User: The target is elongation factor 1-beta from Cuniculiplasma: MADVAITFSVLPEESDSDLNQMSEKIKGSLKDQCRISNLEIKEIAFGLKKISLEVVVRDDEGQQDKIEEILRGISGVGQVDAEDMSLV

The starting nanobody, numbered sequentially along its chain, is: QVKLEESGGGLVQAGGSLRLSCAASERTVSTYAMAWFRQAPGAEREFVAVIGSNGKLRYYADSVKGRFTISRDNAKVTVYLQMNNLKREDTAVYFCAVQVSKSLRLGEEDFDYWGQGTQVTVSS

In silico complex, binder last:
Amino acid sequence: MADVAITFSVLPEESDSDLNQMSEKIKGSLKDQCRISNLEIKEIAFGLKKISLEVVVRDDEGQQDKIEEILRGISGVGQVDAEDMSLV
Amino acid sequence: QVKLEESGGGLVQAGGSLRLSCAASERTVSTYAMAWFRQAPGAEREFVAVIGSNGKLRYYADSVKGRFTISRDNAKVTVYLQMNNLKREDTAVYFCAVQVSKSLRLGEEDFDYWGQGTQVTVSS
């Protein structure tokens, strides 16, 4: 089984959300599910920020959907999009 | 082709309220972010509010935060803008817009489909 890197865009429900706190919730929620290879807070527009999250999972059916469901279930998360997928 | 039709504009006294609606012609719009922009006479079109596809994400321009509320009804493929405590500076044509991109951006150039606009006039 090859591993896959998936990049997610995680946006808070409100523009003034504490993204450092959200980053810690993401790390906690994914701890036993996948490896986080990168997590950055990025600006998407003036005054608005998102979390760019790269994870590594086994190339198994349903892994992206599983991670998305976990992320969407975190309190304060407004939108989750998978932006990229590549073999590792 | 996506068509967007705004309604609910009109004349209102300062301190009053209006609710704008924007209906989309295609059900696929329920999977995209929807936004309101506005353009006052002689001004550039400016961002007002955006709502994510599932309704959880809601962002507002500073000038309207606390007074305006964006919402959506995906069964009707419709976005709403509840505008409370209206001020004279809120007078503008209000436009509904849709962004098909997965990476949310808030510039006028980042939105793919636009309505024709509805006039909101706030009298003193």
């Amino acid at each position: 089984m090859a591993d896959v890197a998936i990049t997610f865009s995680v946006l808070p429900e409100e523009s003034d959300s504490d993204l450092n706190q959200m980053s810690e919730k993401i790390k906690g929620s994914l701890k036993d599910q996948c490896r986080i290879s990168n997590l950055e807070i990025k600006e998407i527009a003036f005054g608005l920020k998102k979390i760019s999250l790269e994870v590594v999972v086994r190339d198994d059916e349903g892994q992206q959907d599983k991670i998305e469901e976990i992320l969407r279930g975190i309190s304060g998360v407004g939108q989750v999009d998978a932006e990229d997928m590549s073999l590792v | 082709q996506v068509k967007l039709e705004e309604s609910g504009g009109g004349l209102v006294q300062a301190g009053g309220s209006l609710r704008l609606s924007c209906a989309a012609s295609e059900r696929t719009v329920s999977t995209y972010a929807m936004a309101w922009f506005r353009q006052a006479p002689g001004a550039e079109r400016e961002f007002v509010a955006v709502i994510g596809s599932n309704g959880k994400l809601r962002y507002y321009a500073d000038s309207v935060k606390g007074r305006f509320t964006i919402s959506r009804d995906n069964a009707k493929v419709t976005v709403y803008l509840q505008m409370n405590n209206l001020k004279r500076e809120d007078t503008a044509v209000y436009f509904c817009a849709v962004q098909v991109s997965k990476s949310l951006r808030l510039g006028e150039e980042d939105f793919d489909y636009w309505g024709q606009g509805t006039q909101v006039t706030v009298s003193s």

Advisor: All structures and binding effects discussed here are predicted by computation, not measured in a laboratory.

User: What does G52M do? The binder's Gly52, in CDR2, just grazes target Gln79.

Advisor: It is predicted to weaken binding greatly. The mutant has no reliable placement on the target, possibly because a long side chain does not fit where glycine has none. The starting design remains the template.

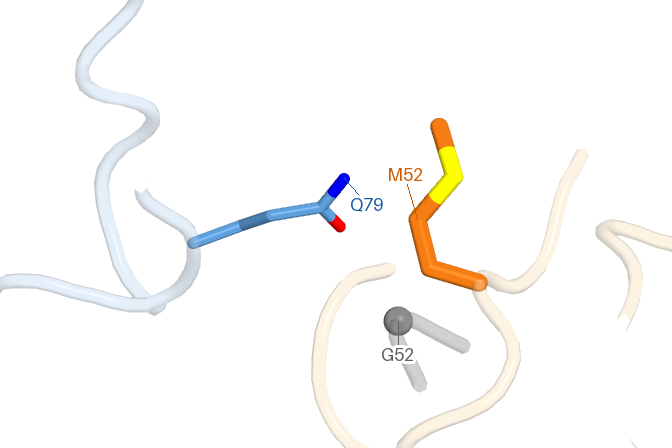
G52M near target Gln79, with the old residue in gray, the new one in orange and the target in blue. Only one of the repeated predictions is pictured each time, with dashes for its possible hydrogen bonds; the discussion ignores those that don't recur across predictions.

User: What about T31N/R58K/S101G/E108P? Of these binder residues, only Arg58 in CDR2 has a steady contact, a backbone-to-backbone hydrogen bond with target Glu13.

Advisor: Predicted affinity is about the same, so the template stays. Lys58 keeps the bond, which does not involve its side chain. Asn31 in CDR1 and Gly101 and Pro108 in CDR3 make no lasting target contact.

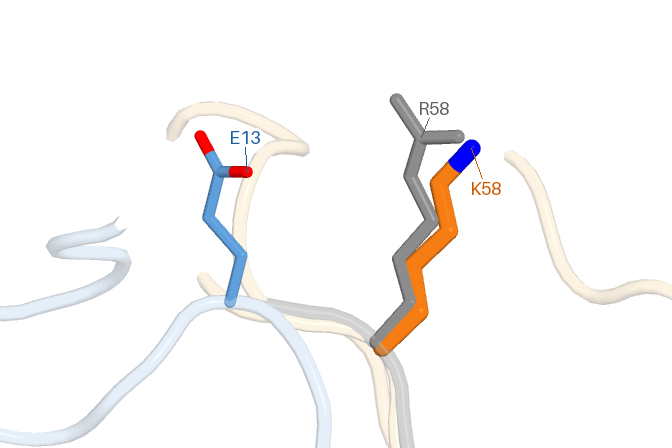
R58K beside target Glu13.

User: And S53K/K56R? In CDR2, Ser53 brushes target Gln79, and Lys56 rests against target Gly78.

Advisor: The modelled interface improves, and this mutant becomes the template. Lys53 lies against target Gln79 and forms a salt bridge with Asp81. Arg56 keeps the Gly78 contact, adding a salt bridge to target Glu13 and hydrogen bonds to the target backbone at Arg72 and Val77. Pairing positive side chains with acidic ones probably helps, though neither mutation can be credited alone.

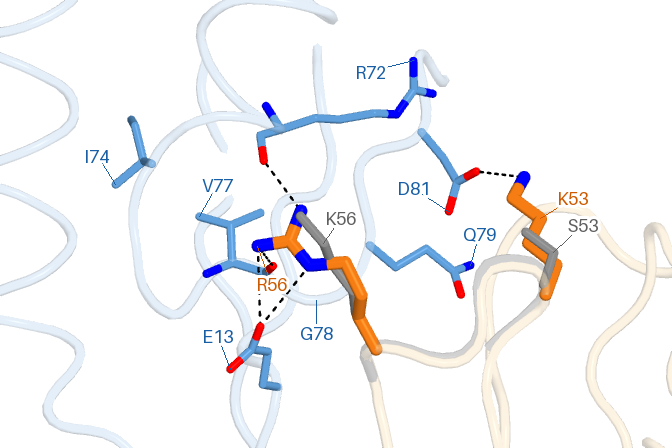
S53K and K56R with target Glu13, Arg72, Val77, Gly78, Gln79 and Asp81.

User: How does R58Y/L106M fare? Binder Arg58 has its backbone bond to target Glu13, and Leu106 in CDR3 leans on target Leu48.

Advisor: The pair is computed to be highly unfavorable, with no convincing bound arrangement. An aromatic ring at 58 or a longer, more flexible chain at 106 might disturb the fit, but their effects cannot be separated.

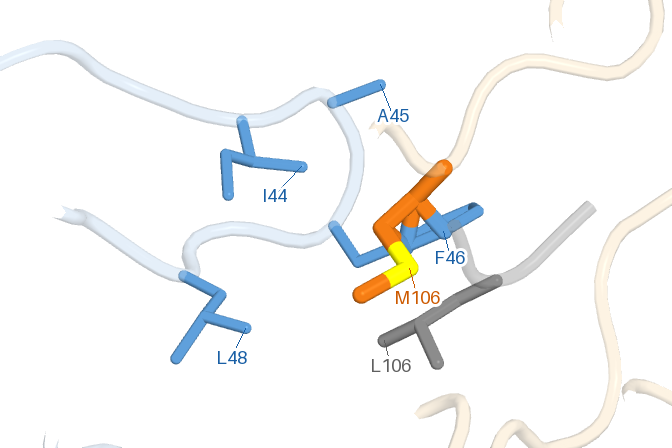
L106M with target Ile44, Ala45, Phe46 and Leu48.

User: What happens with Y59L/S103D? Tyr59 in CDR2 hydrogen-bonds to the backbone of target Pro12 and touches Glu14, Ser15 and Leu48. Ser103 in CDR3 hydrogen-bonds to target Glu83.

Advisor: Predicted affinity is far lower, and the complex is too uncertain to assign contacts. Repulsion between Asp103 and target Glu83 is plausible, although Leu59 may also contribute.

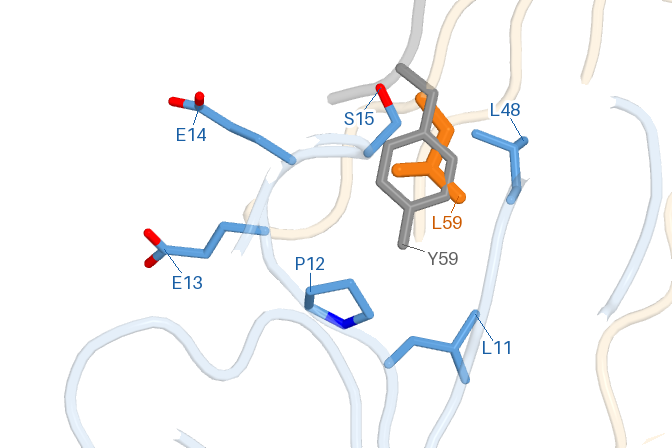
Y59L with target Pro12, Glu14, Ser15 and Leu48.

User: What about R58K alone, where the binder's backbone bonds to target Glu13?

Advisor: Predicted affinity is essentially unchanged, and the template keeps Arg58. The backbone bond persists, and binder Asn54 picks up a hydrogen bond to the backbone of target Gly78 without evident benefit. Either basic side chain seems to serve at 58.

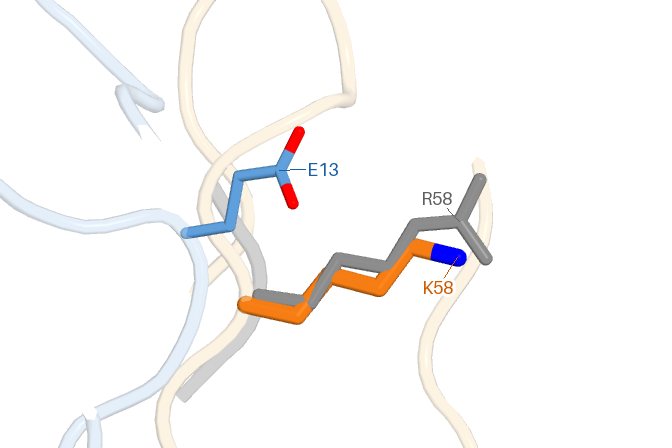
R58K next to target Glu13.

User: And T31N alone? Binder Thr31 has no stable contact with the target.

Advisor: It is computed to be neutral and is not carried forward. Asn31 also makes no steady contact, which probably explains the tolerance. Binder Arg56 settles against target Glu13, to no clear effect.

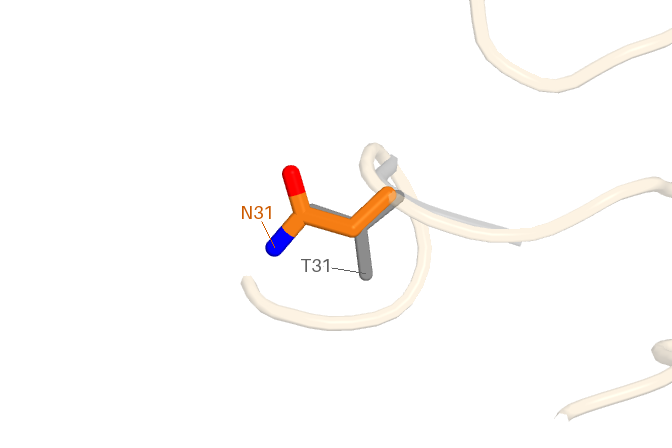
T31N, with no target residue near enough to draw.

User: What does L57Y do? Leu57 in CDR2 sits against target Leu11 and Gly78.

Advisor: The modelled interface deteriorates sharply, leaving no trustworthy binding geometry. Leucine probably fills a snug, largely nonpolar space that cannot take tyrosine's larger ring and hydroxyl.

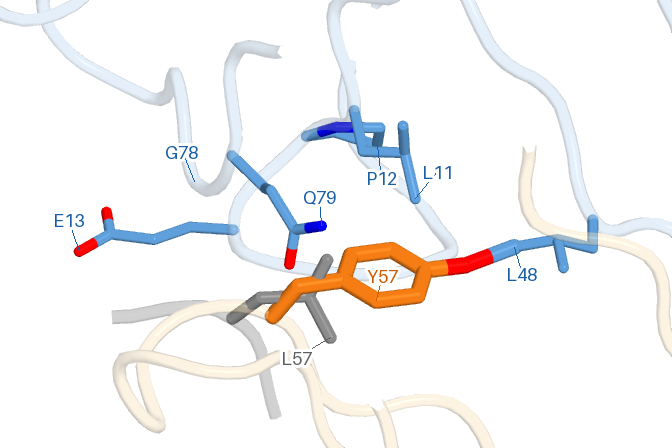
L57Y with target Leu11, Leu48, Gly78 and Gln79.

User: How about K53R/R56K/L57R/L106I? Binder Lys53 and Arg56 form salt bridges with target Asp81 and Glu13, Leu57 touches target Leu11 and Gly78, and Leu106 meets target Leu48.

Advisor: Together they are predicted to weaken binding severely, and the binder's position becomes uncertain. L57R is a reasonable suspect because it puts a charge beside nonpolar target Leu11, but any of the mutations could contribute.

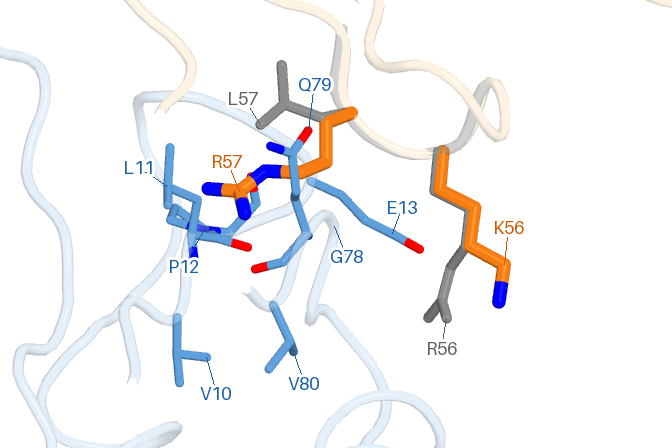
L57R and R56K laid onto the template's pose, near target Leu11, Glu13, Gly78 and Gln79.

User: What about Y59T? Binder Tyr59 bonds to the backbone of target Pro12 and lies against Glu14, Ser15 and Leu48.

Advisor: Predicted affinity is higher, and Thr59 joins the template. It keeps only the Leu48 contact, but the interface shifts elsewhere. Binder framework residue Phe47 now meets target Phe46, and Lys53 gains a backbone hydrogen bond to target Gln79. The smaller side chain may let the binder seat differently, outweighing the loss of Leu106's contact with target Leu48 and the approach of Lys53 to the like-charged target Arg72. Tyrosine is therefore dispensable, which adds to the suspicion of Asp103 in Y59L/S103D.

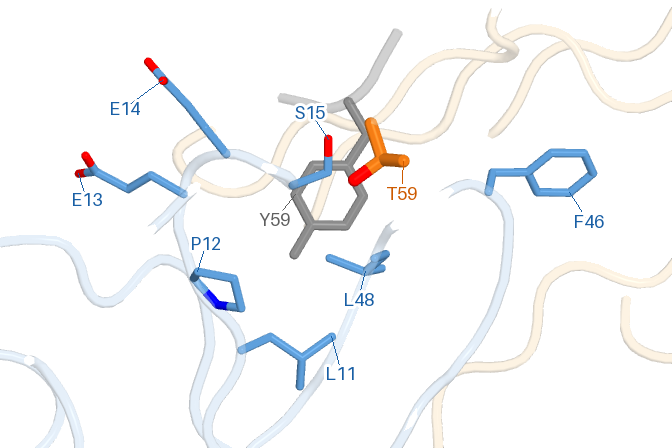
Y59T with target Pro12, Glu14, Ser15, Phe46 and Leu48.

User: And K53S/R56K/R58T/T59Y? Binder Lys53 engages target Gln79 and Asp81, Arg56 reaches target Glu13, Arg72, Val77 and Gly78, Arg58 bonds to Glu13, and Thr59 touches target Leu48.

Advisor: This is computed to be strongly unfavorable, and no well-defined complex emerges. It reverses the mutations adopted so far, presumably forfeiting their benefits. The mutant also differs from the starting design only by R58T, hinting that the side chain at 58 matters even though its contact is through the backbone.

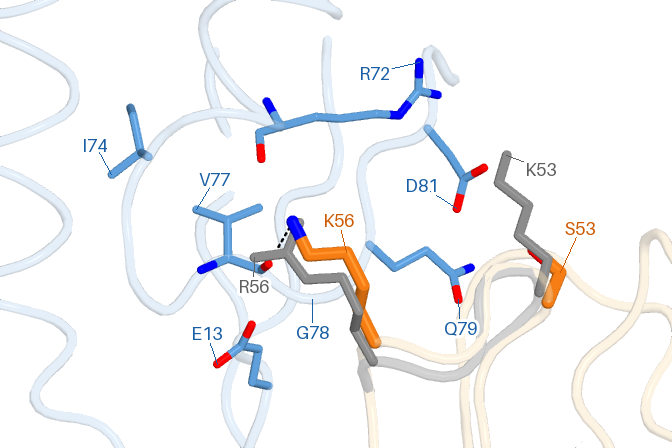
R56K and K53S with target Glu13, Arg72, Val77, Gln79 and Asp81.

User: What does L106F do? In the current template, Leu106 rests on target Ala45 and Phe46.

Advisor: Predicted affinity is much lower, with no dependable placement of the binder. Phenylalanine is also hydrophobic, so the likely problem is the size and shape of its rigid ring.

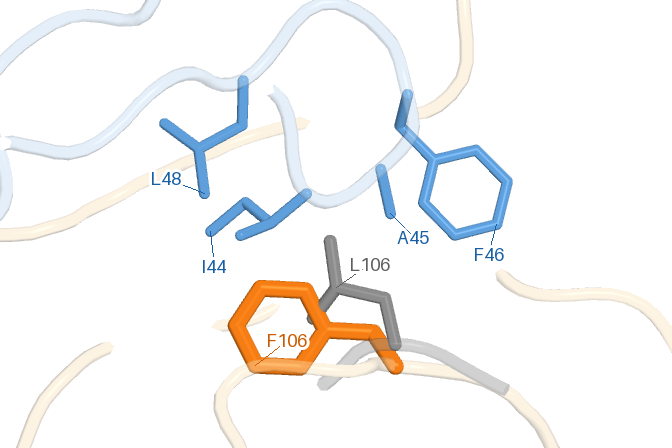
L106F with target Ile44, Ala45, Phe46 and Leu48.

User: How does R56L/L57T/S103T/L106N fare? Binder Arg56 bonds to target Glu13, Arg72 and Val77, and Leu57 touches target Leu11, Gly78 and Gln79. Ser103 now only skims target Lys50 and Glu83, while Leu106 meets target Ala45 and Phe46.

Advisor: The modelled interface deteriorates badly, and new contacts cannot be assigned. Leucine cannot make arginine's polar bonds, and the leucines at 57 and 106 become smaller, polar residues, so several anchors probably suffer together.

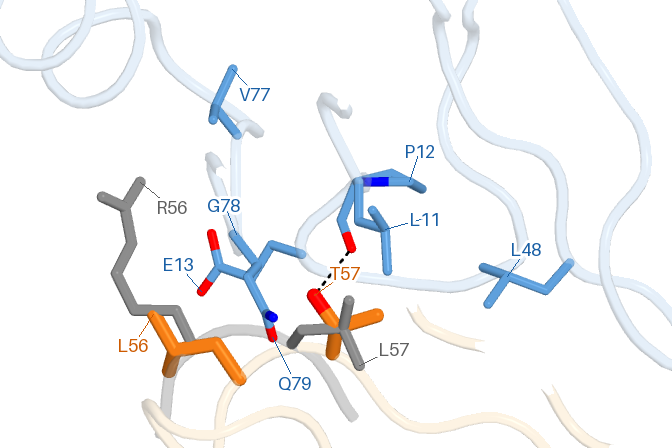
L57T and R56L with target Leu11, Glu13, Val77, Gly78 and Gln79.

User: What about N54H/V100L/S103N/R105Q? Asn54 in CDR2 hydrogen-bonds to the backbone of target Gly78. In CDR3, Val100 has no steady contact, Ser103 skims target Lys50 and Glu83, and Arg105 grazes target Ile44.

Advisor: The combination is predicted to strengthen binding and becomes the template. Asn103 hydrogen-bonds to target Lys50 and lies against Glu83. His54 only brushes target Arg72 and Gly78, Gln105 still grazes Ile44, and Leu100 makes no lasting contact. Elsewhere, binder Lys53 gains a hydrogen bond to the backbone of target Val80 and is no longer close to Arg72, while Leu57 reaches target Leu48. Asparagine's longer polar side chain and the relief of charge repulsion may both help, but no mutation is isolated.

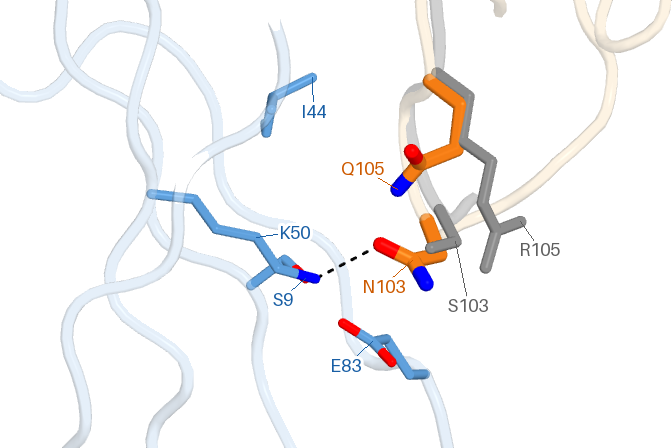
S103N and R105Q with target Ser9, Ile44, Lys50 and Glu83.

User: And R56N/L57K/R58S/N103Y? Binder Arg56 and Arg58 both engage target Glu13, Leu57 touches target Leu11, Leu48, Gly78 and Gln79, and Asn103 meets target Lys50 and Glu83.

Advisor: These are computed to be very unfavorable, giving no credible bound structure. Losing the salt bridge at 56, placing a charge among leucines at 57 and adding bulk at 103 are all possible causes, and Ser58 may play a part.

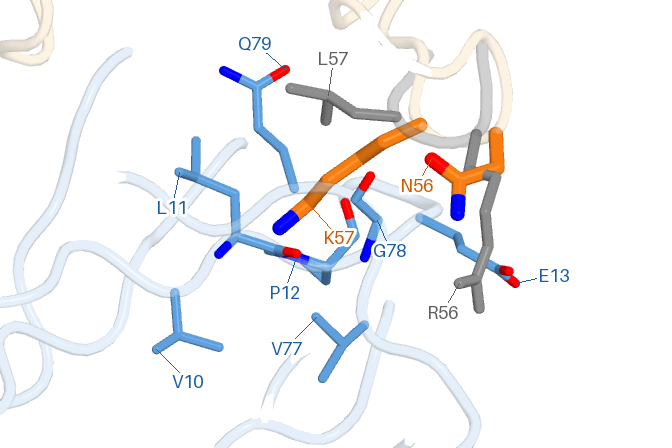
R56N and L57K laid onto the template's pose, near target Leu11, Glu13, Val77 and Gly78.

User: What happens with R56K/L106S? Binder Arg56 pairs with target Glu13, touches Gly78 and bonds to the backbone of Arg72 and Val77. Leu106 covers target Ile44, Ala45 and Phe46.

Advisor: Predicted affinity is far lower. Lys56 keeps arginine's contacts except the bond to Arg72, and Ser106 touches only Ala45. Binder Lys53 loses its bond to target Val80, Asn103 switches its hydrogen bond from target Lys50 to Glu83, and binder Phe111 meets target Phe46. Reduced nonpolar packing and lysine's narrower hydrogen-bonding reach are likely causes, in unknown proportions.

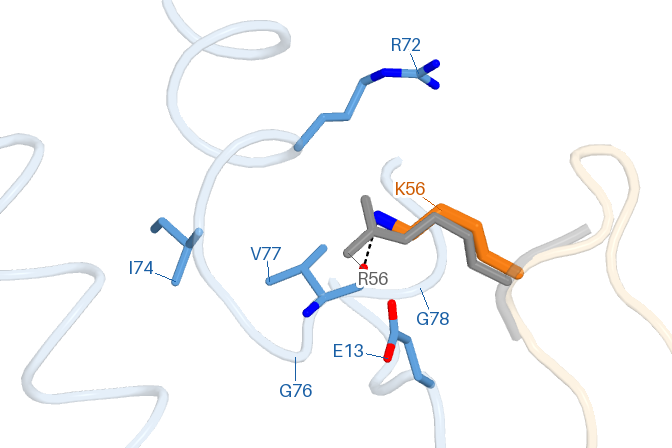
R56K with target Glu13, Arg72, Val77 and Gly78.

User: Which design is best overall?

Advisor: The one carrying S53K/N54H/K56R/Y59T/V100L/S103N/R105Q. Its predicted affinity is far higher than the starting design's, and its interface is modelled with confidence.

Its sequence is: QVKLEESGGGLVQAGGSLRLSCAASERTVSTYAMAWFRQAPGAEREFVAVIGKHGRLRTYADSVKGRFTISRDNAKVTVYLQMNNLKREDTAVYFCAVQLSKNLQLGEEDFDYWGQGTQVTVSS

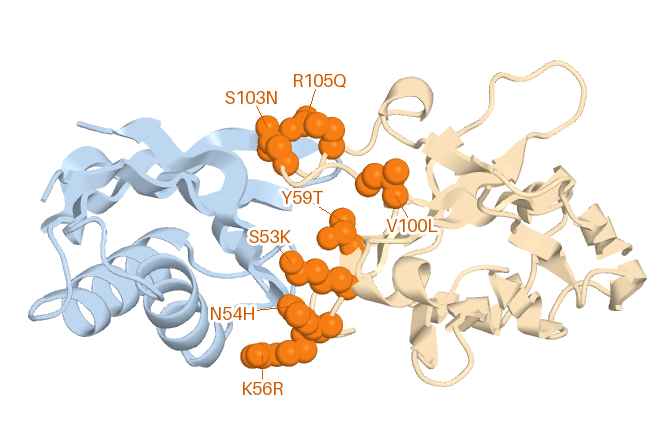
The final complex, with the target in pale blue, the binder in pale orange and side chains that differ from the start as orange spheres.

User: What does this target want from a binder?

Advisor: The predictions favor a CDR2 with positive side chains that reach both acidic residues and exposed backbone: Lys53 for target Asp81, Gln79 and Val80, and Arg56 for target Glu13, Arg72 and Val77. Binder position 58 bonds to Glu13 through its backbone and accepts arginine or lysine. Threonine is preferred to tyrosine at 59, and a neutral, polar residue such as Asn103 appears to suit target Lys50 and Glu83.

They also favor closely fitted nonpolar contacts: binder Leu57 and Leu104 on target Leu11, Leu106 on target Ile44, Ala45 and Phe46, and framework Phe47 on that same phenylalanine.

The clearest thing to avoid is added bulk at binder positions 52, 57 and 106, where G52M, L57Y and L106F are each predicted to weaken binding greatly. Combined mutants argue, less directly, against replacing Arg56, putting polar or charged residues at 57 or 106, and placing a negative charge at 103.